Side-chain changes in a minibinder modelled against a Prevotella RagB/SusD family protein

The target was a RagB/SusD family nutrient uptake outer membrane protein from Prevotella sp., possibly a single domain of it. The site was a largely helical surface bordered by loops.

Target sequence: MYSAIKDYNIFISSAQNYGNANADSKADADLYAGEALCFRAYSYMELVRHFAKAYNAATASSDLGVPLVIAYNQLEKPHRATVAKVYEQIKADLDQAASLGIADKKGKLRSELVTADVLNMLYARYYLDTKNNEKAAEYAEKVINSEAEYVVSSNADYK

Starting binder: SRRERLVAYGRDLQRFLADVAAANGGPDNPEVKELMQAADRAFLHRARILLADDDDDDDDFLR

Co-folded model of the target and the binder:
């Protein structure tokens, strides 16, 4: 799991550096970085769910979570972050992916892997884990409503 | 199929990475080598998740 996270860290940094230096490619580079951020957020949600206590607002800032390795050149695994800090990092990764263009990505092409629907499902899962049921339902409804619209608009051709 | 989507995604990713490599002096640049190796491992990790979890979990990215 952490070797994959280190690879995502390298990829995110390199894609953003390339896009910042190459304006014609920036939109594509941002989308690839956003996809990697979604996978990193997913990976940390799996880690914290399996290896730490469930989020509890009264104790999350002191409950031990998992180590956070998020820098390009981070050589050593740090000590365990708190559960609260791990979920803060997960939210930050999702927010950055959204700002890099994933929130507007409809996923109509066969080659598109991570889409706005995927991002909204990750937000819904994040809010469910952090006990915000209203926000979790809001994001789940975005996916449900998008799937209904998608089915209606592409019913004959999706298969 | 999921396999066809992963192959198409992988082809598009390789085109993007070839452009990055060309812009940074080609395959002899150590930073390009590091990126290409990391991208390969990251792609395999994504493929393992997407192909292994067809019936186990609602948080699959390709549902």
């Amino acid at each position: 799991m952490y070797s994959a996270i280190k690879d995502y860290n390298i990829f995110i940094s390199s894609a953003q550096n390339y896009g910042n230096a190459n304006a014609d490619s920036k939109a594509d580079a941002d989308l690839y970085a956003g996809e990697a951020l979604c996978f990193r957020a997913y990976s940390y949600m799996e880690l914290v769910r399996h290896f730490a206590k469930a989020y509890n607002a009264a104790t999350a800032s002191s409950d031990l979570g998992v180590p956070l390795v998020i820098a390009y050149n981070q050589l050593e695994k740090p000590h365990r972050a708190t559960v609260a800090k791990v979920y803060e990092q997960i939210k930050a990764d999702l927010d950055q992916a959204a700002s890099l263009g994933i929130a507007d990505k409809k996923g109509k092409l066969r080659s598109e892997l991570v889409t706005a629907d995927v991002l909204n499902m990750l937000y819904a899962r994040y809010y469910l884990d952090t006990k915000n049921n209203e926000k979790a339902a809001e994001y789940a409804e975005k996916v449900i409503n998008s799937e209904a619209e998608y089915v209606v608009s592409s019913n004959a051709d999706y298969k | 199929s999921r396999r066809e989507r992963l192959v198409a995604y992988g082809r598009d990713l390789q085109r993007f990475l070839a452009d990055v490599a060309a812009a940074n002096g080609g395959p002899d640049n150590p930073e390009v080598k590091e990126l290409m190796q990391a991208a390969d491992r990251a792609f395999l990790h994504r493929a393992r998740i997407l192909l292994a979890d067809d019936d186990d979990d609602d948080d699959d990215f390709l549902r």

The 63-residue binder had two helices and a C-terminal tail. Its first helix lay against target Y18, Y32 and L113, its second ran along target D7, Y8, I10 and F11, and its tail reached target F39 and Y42. All structures and effects on binding were computed, not measured. Each step mutated the running best, initially the starting binder.

Step 1 introduced Y9->S + F61->Y, and predicted affinity was lower. Binder Y9 had packed against target Y32 and L113 and hydrogen-bonded to E35, while F61, in the tail, had rested among target F39, Y42, V118 and L122. Serine lacks the reach of tyrosine, and a hydroxyl at position 61 may be costly in such nonpolar surroundings. The variant could not be placed reliably, and either mutation could have been responsible.

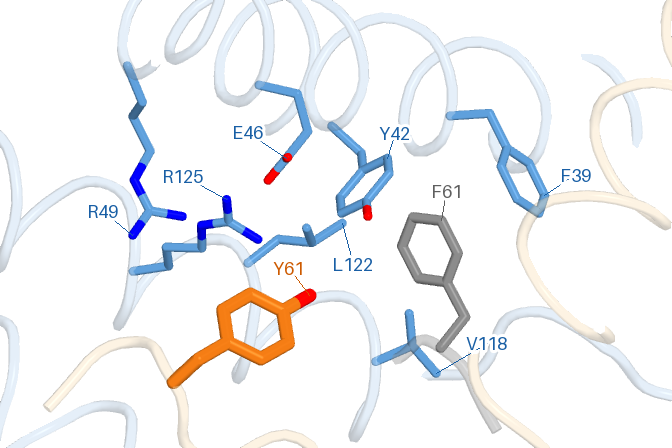
F61->Y laid onto the earlier pose near target F39, Y42, V118 and L122, with the old side chain gray, the new one orange and target residues blue. Only one of the repeated predictions is pictured each time, with dashes for its possible hydrogen bonds; the text goes by what most predictions agree on, which may be fewer bonds.

With A8->E + A39->G + L62->F in step 2, the modelled interface deteriorated and the pose became uncertain. Binder A8 had touched target S111, A39 had packed on target F11, and L62 had no persistent partner. Glycine removes a methyl group and tends to destabilize helices, making it a plausible, though unproven, cause.

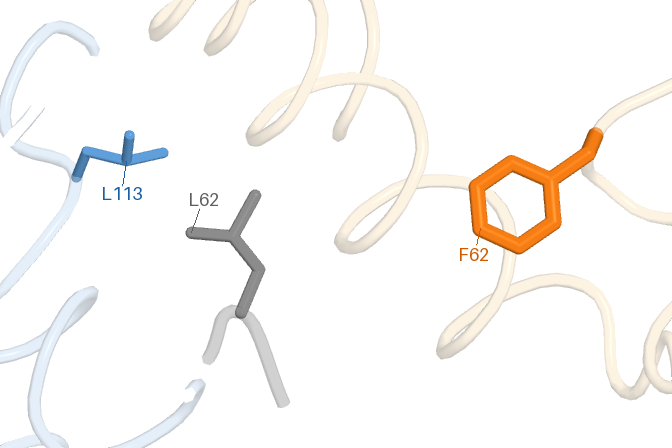
L62->F laid onto the earlier pose beside target L113.

In step 3, L13->M + L17->F + F61->M sent computed binding down. In the first helix, L13 had packed against target F11 and Y32, and L17 had only grazed F11. No dependable pose emerged, but phenylalanine may have crowded this region, or the flexible methionines may have fitted less well than the residues they replaced.

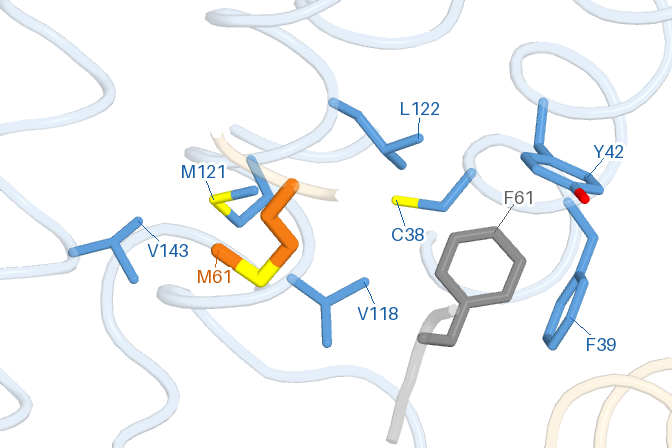
F61->M laid onto the earlier pose among target F39, Y42, V118 and L122.

Step 4, D59->P, left predicted affinity about the same. Neither residue held a lasting contact with the target, so this tail position appeared to tolerate both a lost charge and a stiffer backbone. The mutation was not retained at this point.

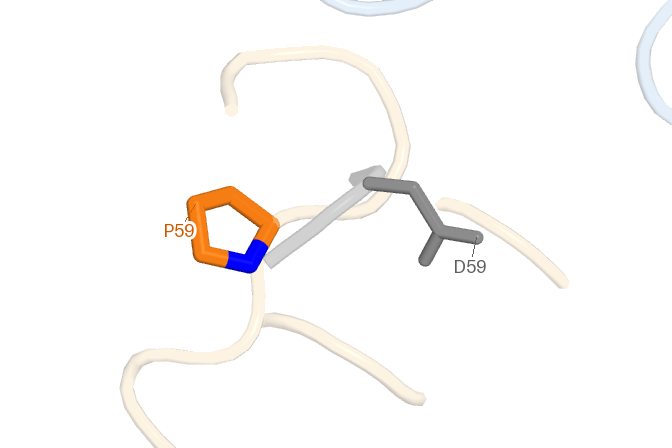
D59->P with the old binder laid onto the new pose and no target residue near enough to draw.

Step 5 combined N24->K + L35->M + D59->P + L62->F, and the modelled interface improved. In the second helix, M35 kept the leucine's contacts with target F11 and S14 and also reached A15. F62 gave the tail a new nonpolar contact with target V118. K24 lost the asparagine's faint touch on target Y18, binder A23 also left that ring, and P59 remained free. The added packing could explain the gain, although neither M35 nor F62 was tested alone. This design became the running best.

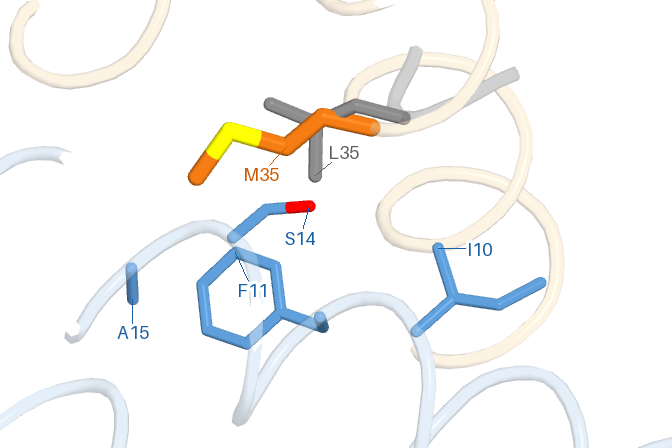
L35->M beside target I10, F11, S14 and A15.

After Y9->R + F61->L + F62->G in step 6, predicted affinity was far lower, with no trustworthy pose. Binder Y9 had been bonded to target E35, F61 had by now settled against target Y42, M121 and L122, and F62 had covered V118. Arginine might in principle pair with E35, but the loss of three aromatic rings probably removed too much packing.

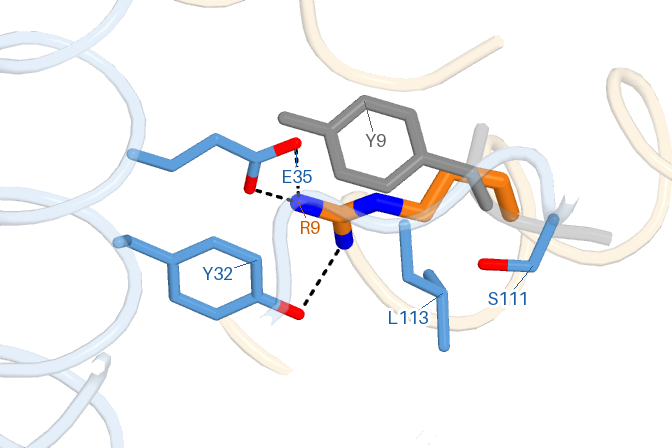
Y9->R near target Y32, E35, S111 and L113.

The step 7 variant, A39->G + F61->Y, was inferior by the score and lacked a well-defined placement. It removed the binder's methyl group against target F11 and added a hydroxyl to the ring beside target M121 and L122. Both mutations had appeared in earlier unfavorable combinations, but their separate costs remained unknown.

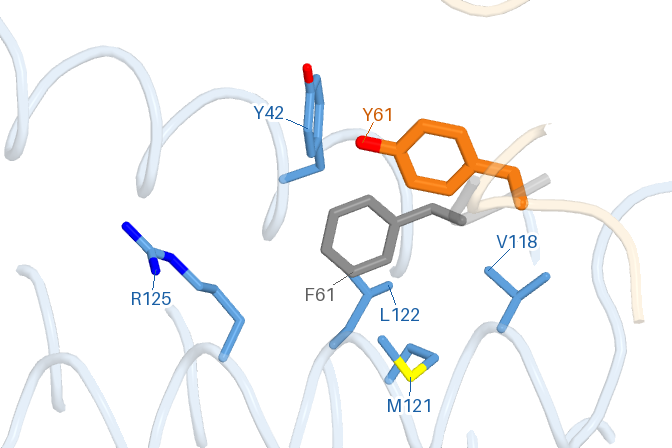
F61->Y near target Y42, V118, M121 and L122.

Step 8 made L13->Q + L17->R + E34->N + F61->V, and computed binding fell sharply. Polar side chains replaced the leucines facing target F11. Binder E34, which had packed on target I10 and hydrogen-bonded to Y72, was shortened, as was the tail's F61. The model could not settle on a pose, perhaps because all three segments of the binder were disturbed together.

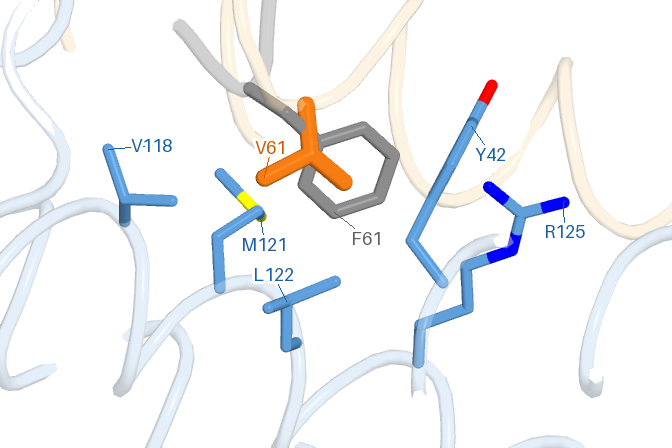
F61->V near target Y42, V118, M121 and L122.

R46->E + L50->Y + R63->V, in step 9, made the design less likely to bind, by the model. Binder R46 had lain against target Y8 and F39, L50 had touched target L113, and R63 had no regular partner. A negative charge at position 46 might be repelled by nearby target E35, but without a reliable pose this remained conjecture.

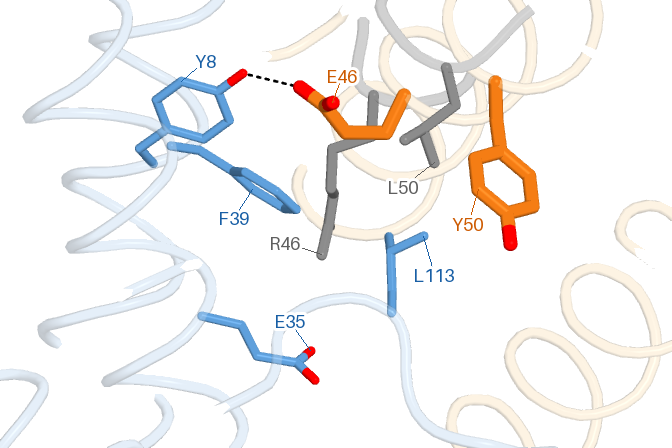
R46->E + L50->Y near target Y8, E35, F39 and L113.

Step 10 tested R5->Y alone, and predicted affinity was lower. The arginine, early in the first helix, had packed against R110 in a target loop. A rigid ring may suit this polar edge less well than a long, flexible, charged chain, although the variant's pose was too uncertain to show why.

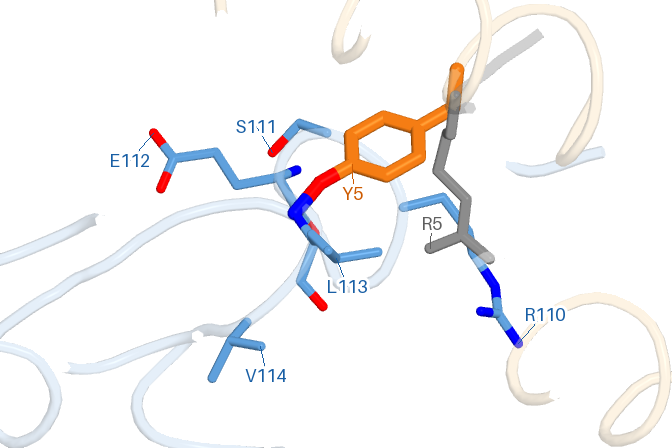
R5->Y beside target R110, S111 and E112.

For D60->T in step 11, computed binding hardly moved. The aspartate had no stable contact, whereas threonine packed on target V118 and L122, and binder F61 regained target F39. The extra contacts brought no evident benefit, and the running best stood.

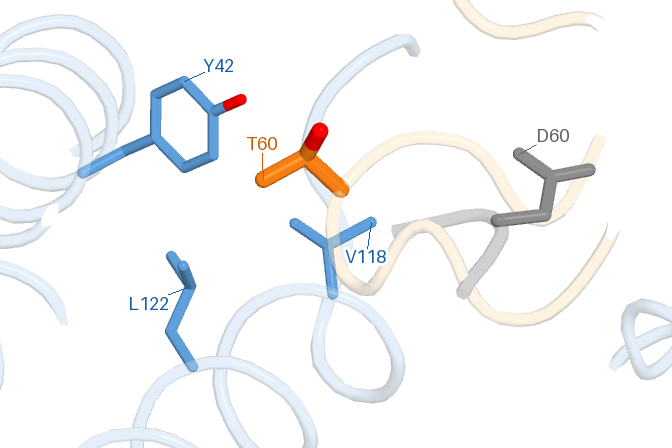
D60->T near target Y42, V118 and L122, with the old binder laid onto the new pose.

The modelled interface deteriorated in step 12, under R5->L + R41->M + A42->S + R63->K. Methionine could not preserve the salt bridge from binder R41 to target D7, serine put a hydroxyl where A42 had packed on target Y8, and R5 was again removed from beside target R110. Any of these might have contributed to the poorly determined pose, while R63 had held no regular contact to lose.

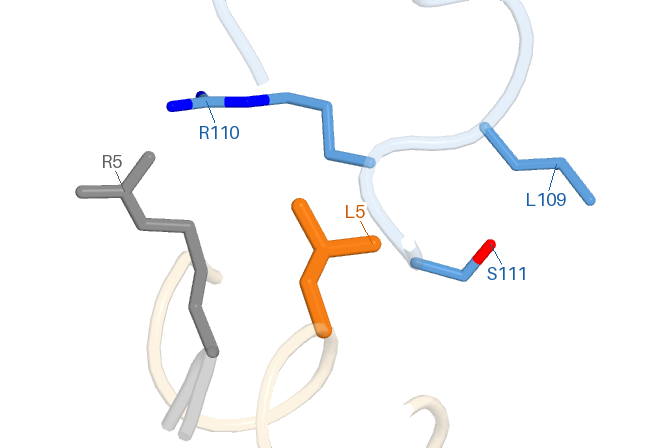
R5->L beside target L109, R110 and S111.

Step 13, L50->F, was about equal by the score and was not kept. Like leucine, phenylalanine packed on target L113, suggesting that this position in the second helix had room for a ring but gained little from it.

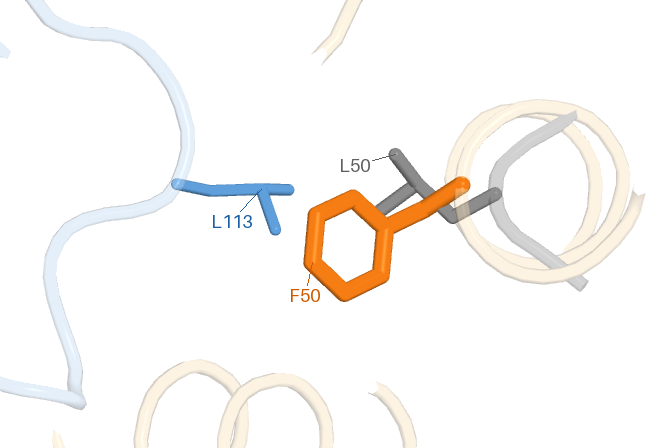
L50->F beside target L113.

In step 14, L13->M + A38->G + A39->K + F62->N left the design much less likely to bind, by the model, and without a credible pose. Binder L13 and A39 had both packed on target F11, A38 on target D7 and I10, and F62 on target V118. A long, charged lysine probably fitted badly in an alanine's space, while glycine and asparagine would have given up nonpolar contact.

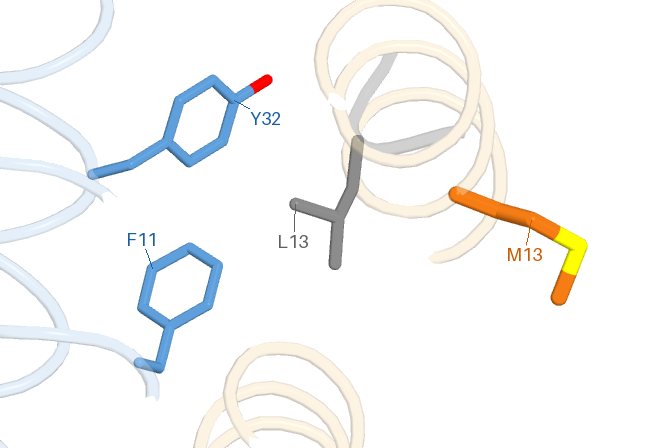
L13->M laid onto the earlier pose beside target F11 and Y32.

Step 15 brought together A8->E + R46->Q + D60->T, and computed binding went up. Binder E8 still touched target S111, now placing a negative charge near target R110. Q46 preserved the packing on target Y8 and F39 without arginine's charge, and T60 hydrogen-bonded to target R125. Elsewhere, binder H45 switched its hydrogen bond from target Y8 to D7, A38 moved from D7 toward F11, L13 lost F11, and A23 returned to Y18. As D60->T had been neutral alone, the gain probably involved at least one of the other mutations. All three were carried forward.

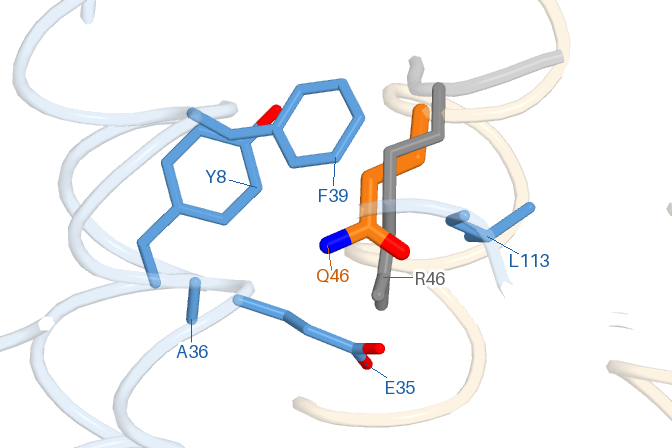
R46->Q among target Y8, E35, F39 and L113.

Predicted affinity was higher with M36->T in step 16, and this became the running best. Neither side chain made sustained contact with the target, and the only other change was that binder A23 slipped off target Y18. The contacts did not explain the result.

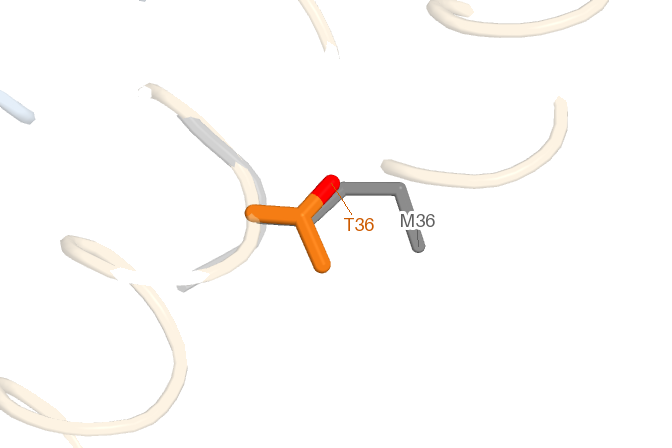
M36->T, with no target residue close enough to be drawn.

Step 17, L44->E + L50->V, was superior by the score and was adopted. Position 44 stayed clear of the target, and glutamate may have suited a solvent-facing site. Binder L50 had by then spanned target F39 and L113, whereas valine touched only F39. Binder F62 now packed on L113, the R63 backbone bonded to target T115, and A23 regained Y18. The smaller valine may have made room for the tail, though its effect was not isolated.

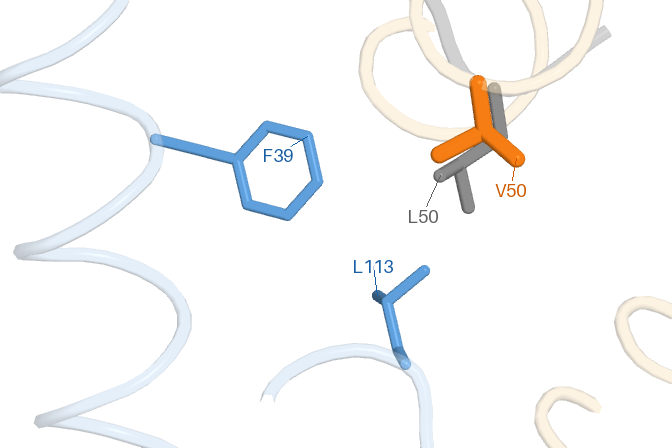
L50->V beside target F39 and L113.

With R5->I + Y9->I in step 18, the modelled interface deteriorated greatly. Binder R5 had only brushed the target loop, and I5 packed on its S111. I9 retained target L113 but lost both the packing on Y32 and the hydrogen bond to E35. Binder D12 also lost its bond to S111, V50 shifted from target F39 to L113, and T60 left L122. Removing the tyrosine seemed the likelier cause, although replacing R5 alone had also been unfavorable.

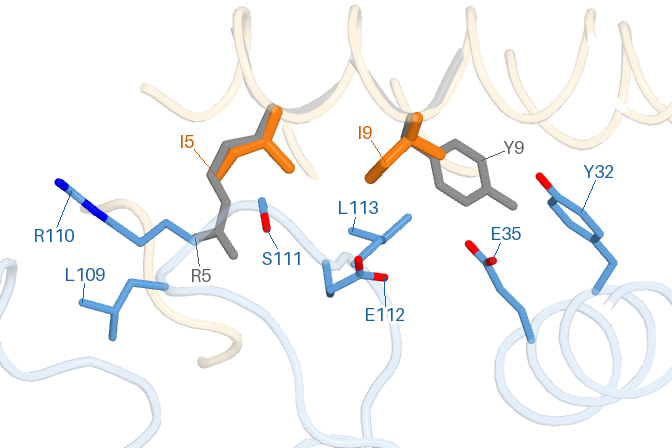
R5->I + Y9->I near target Y32, E35, S111 and L113.

The best design overall was that of step 17, which carried A8->E + N24->K + L35->M + M36->T + L44->E + R46->Q + L50->V + D59->P + D60->T + L62->F. Its predicted affinity was far higher than that of the starting binder, and its interface was modelled with confidence.

Final binder: SRRERLVEYGRDLQRFLADVAAAKGGPDNPEVKEMTQAADRAFEHQARIVLADDDDDDPTFFR

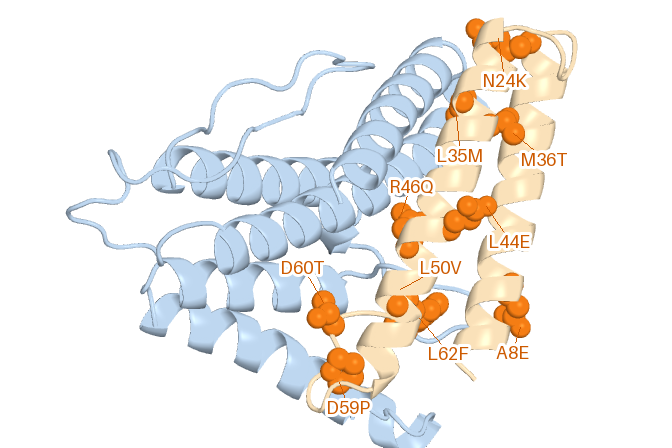
The final complex, with the target pale blue, the binder pale orange and side chains that differ from the start as orange spheres.

The predictions favored aromatic and aliphatic packing bordered by complementary polar groups. In the first helix, this meant tyrosine at binder position 9, reaching target Y32, L113 and E35, with L13 and F16 against Y32 and acidic residues at 8 and 12 paired with target R110. In the second, it meant M35 and small alanines at 38, 39 and 42 along target F11 and Y8, with R41 paired to target D7, E34 bonded to Y72, and neutral Q46 and V50 against F39. In the tail, the favored design set F61 among target F39, Y42 and V118 and F62 against L113, while T60 bonded to target R125 and R63 paired with E147.

The predictions argued against replacing binder Y9, L13, A39 or F61, or stripping the ring from F62, although these changes were only tried in combinations. They also favored keeping R5 despite its slight contact, and gave no reward for extra bulk at position 50.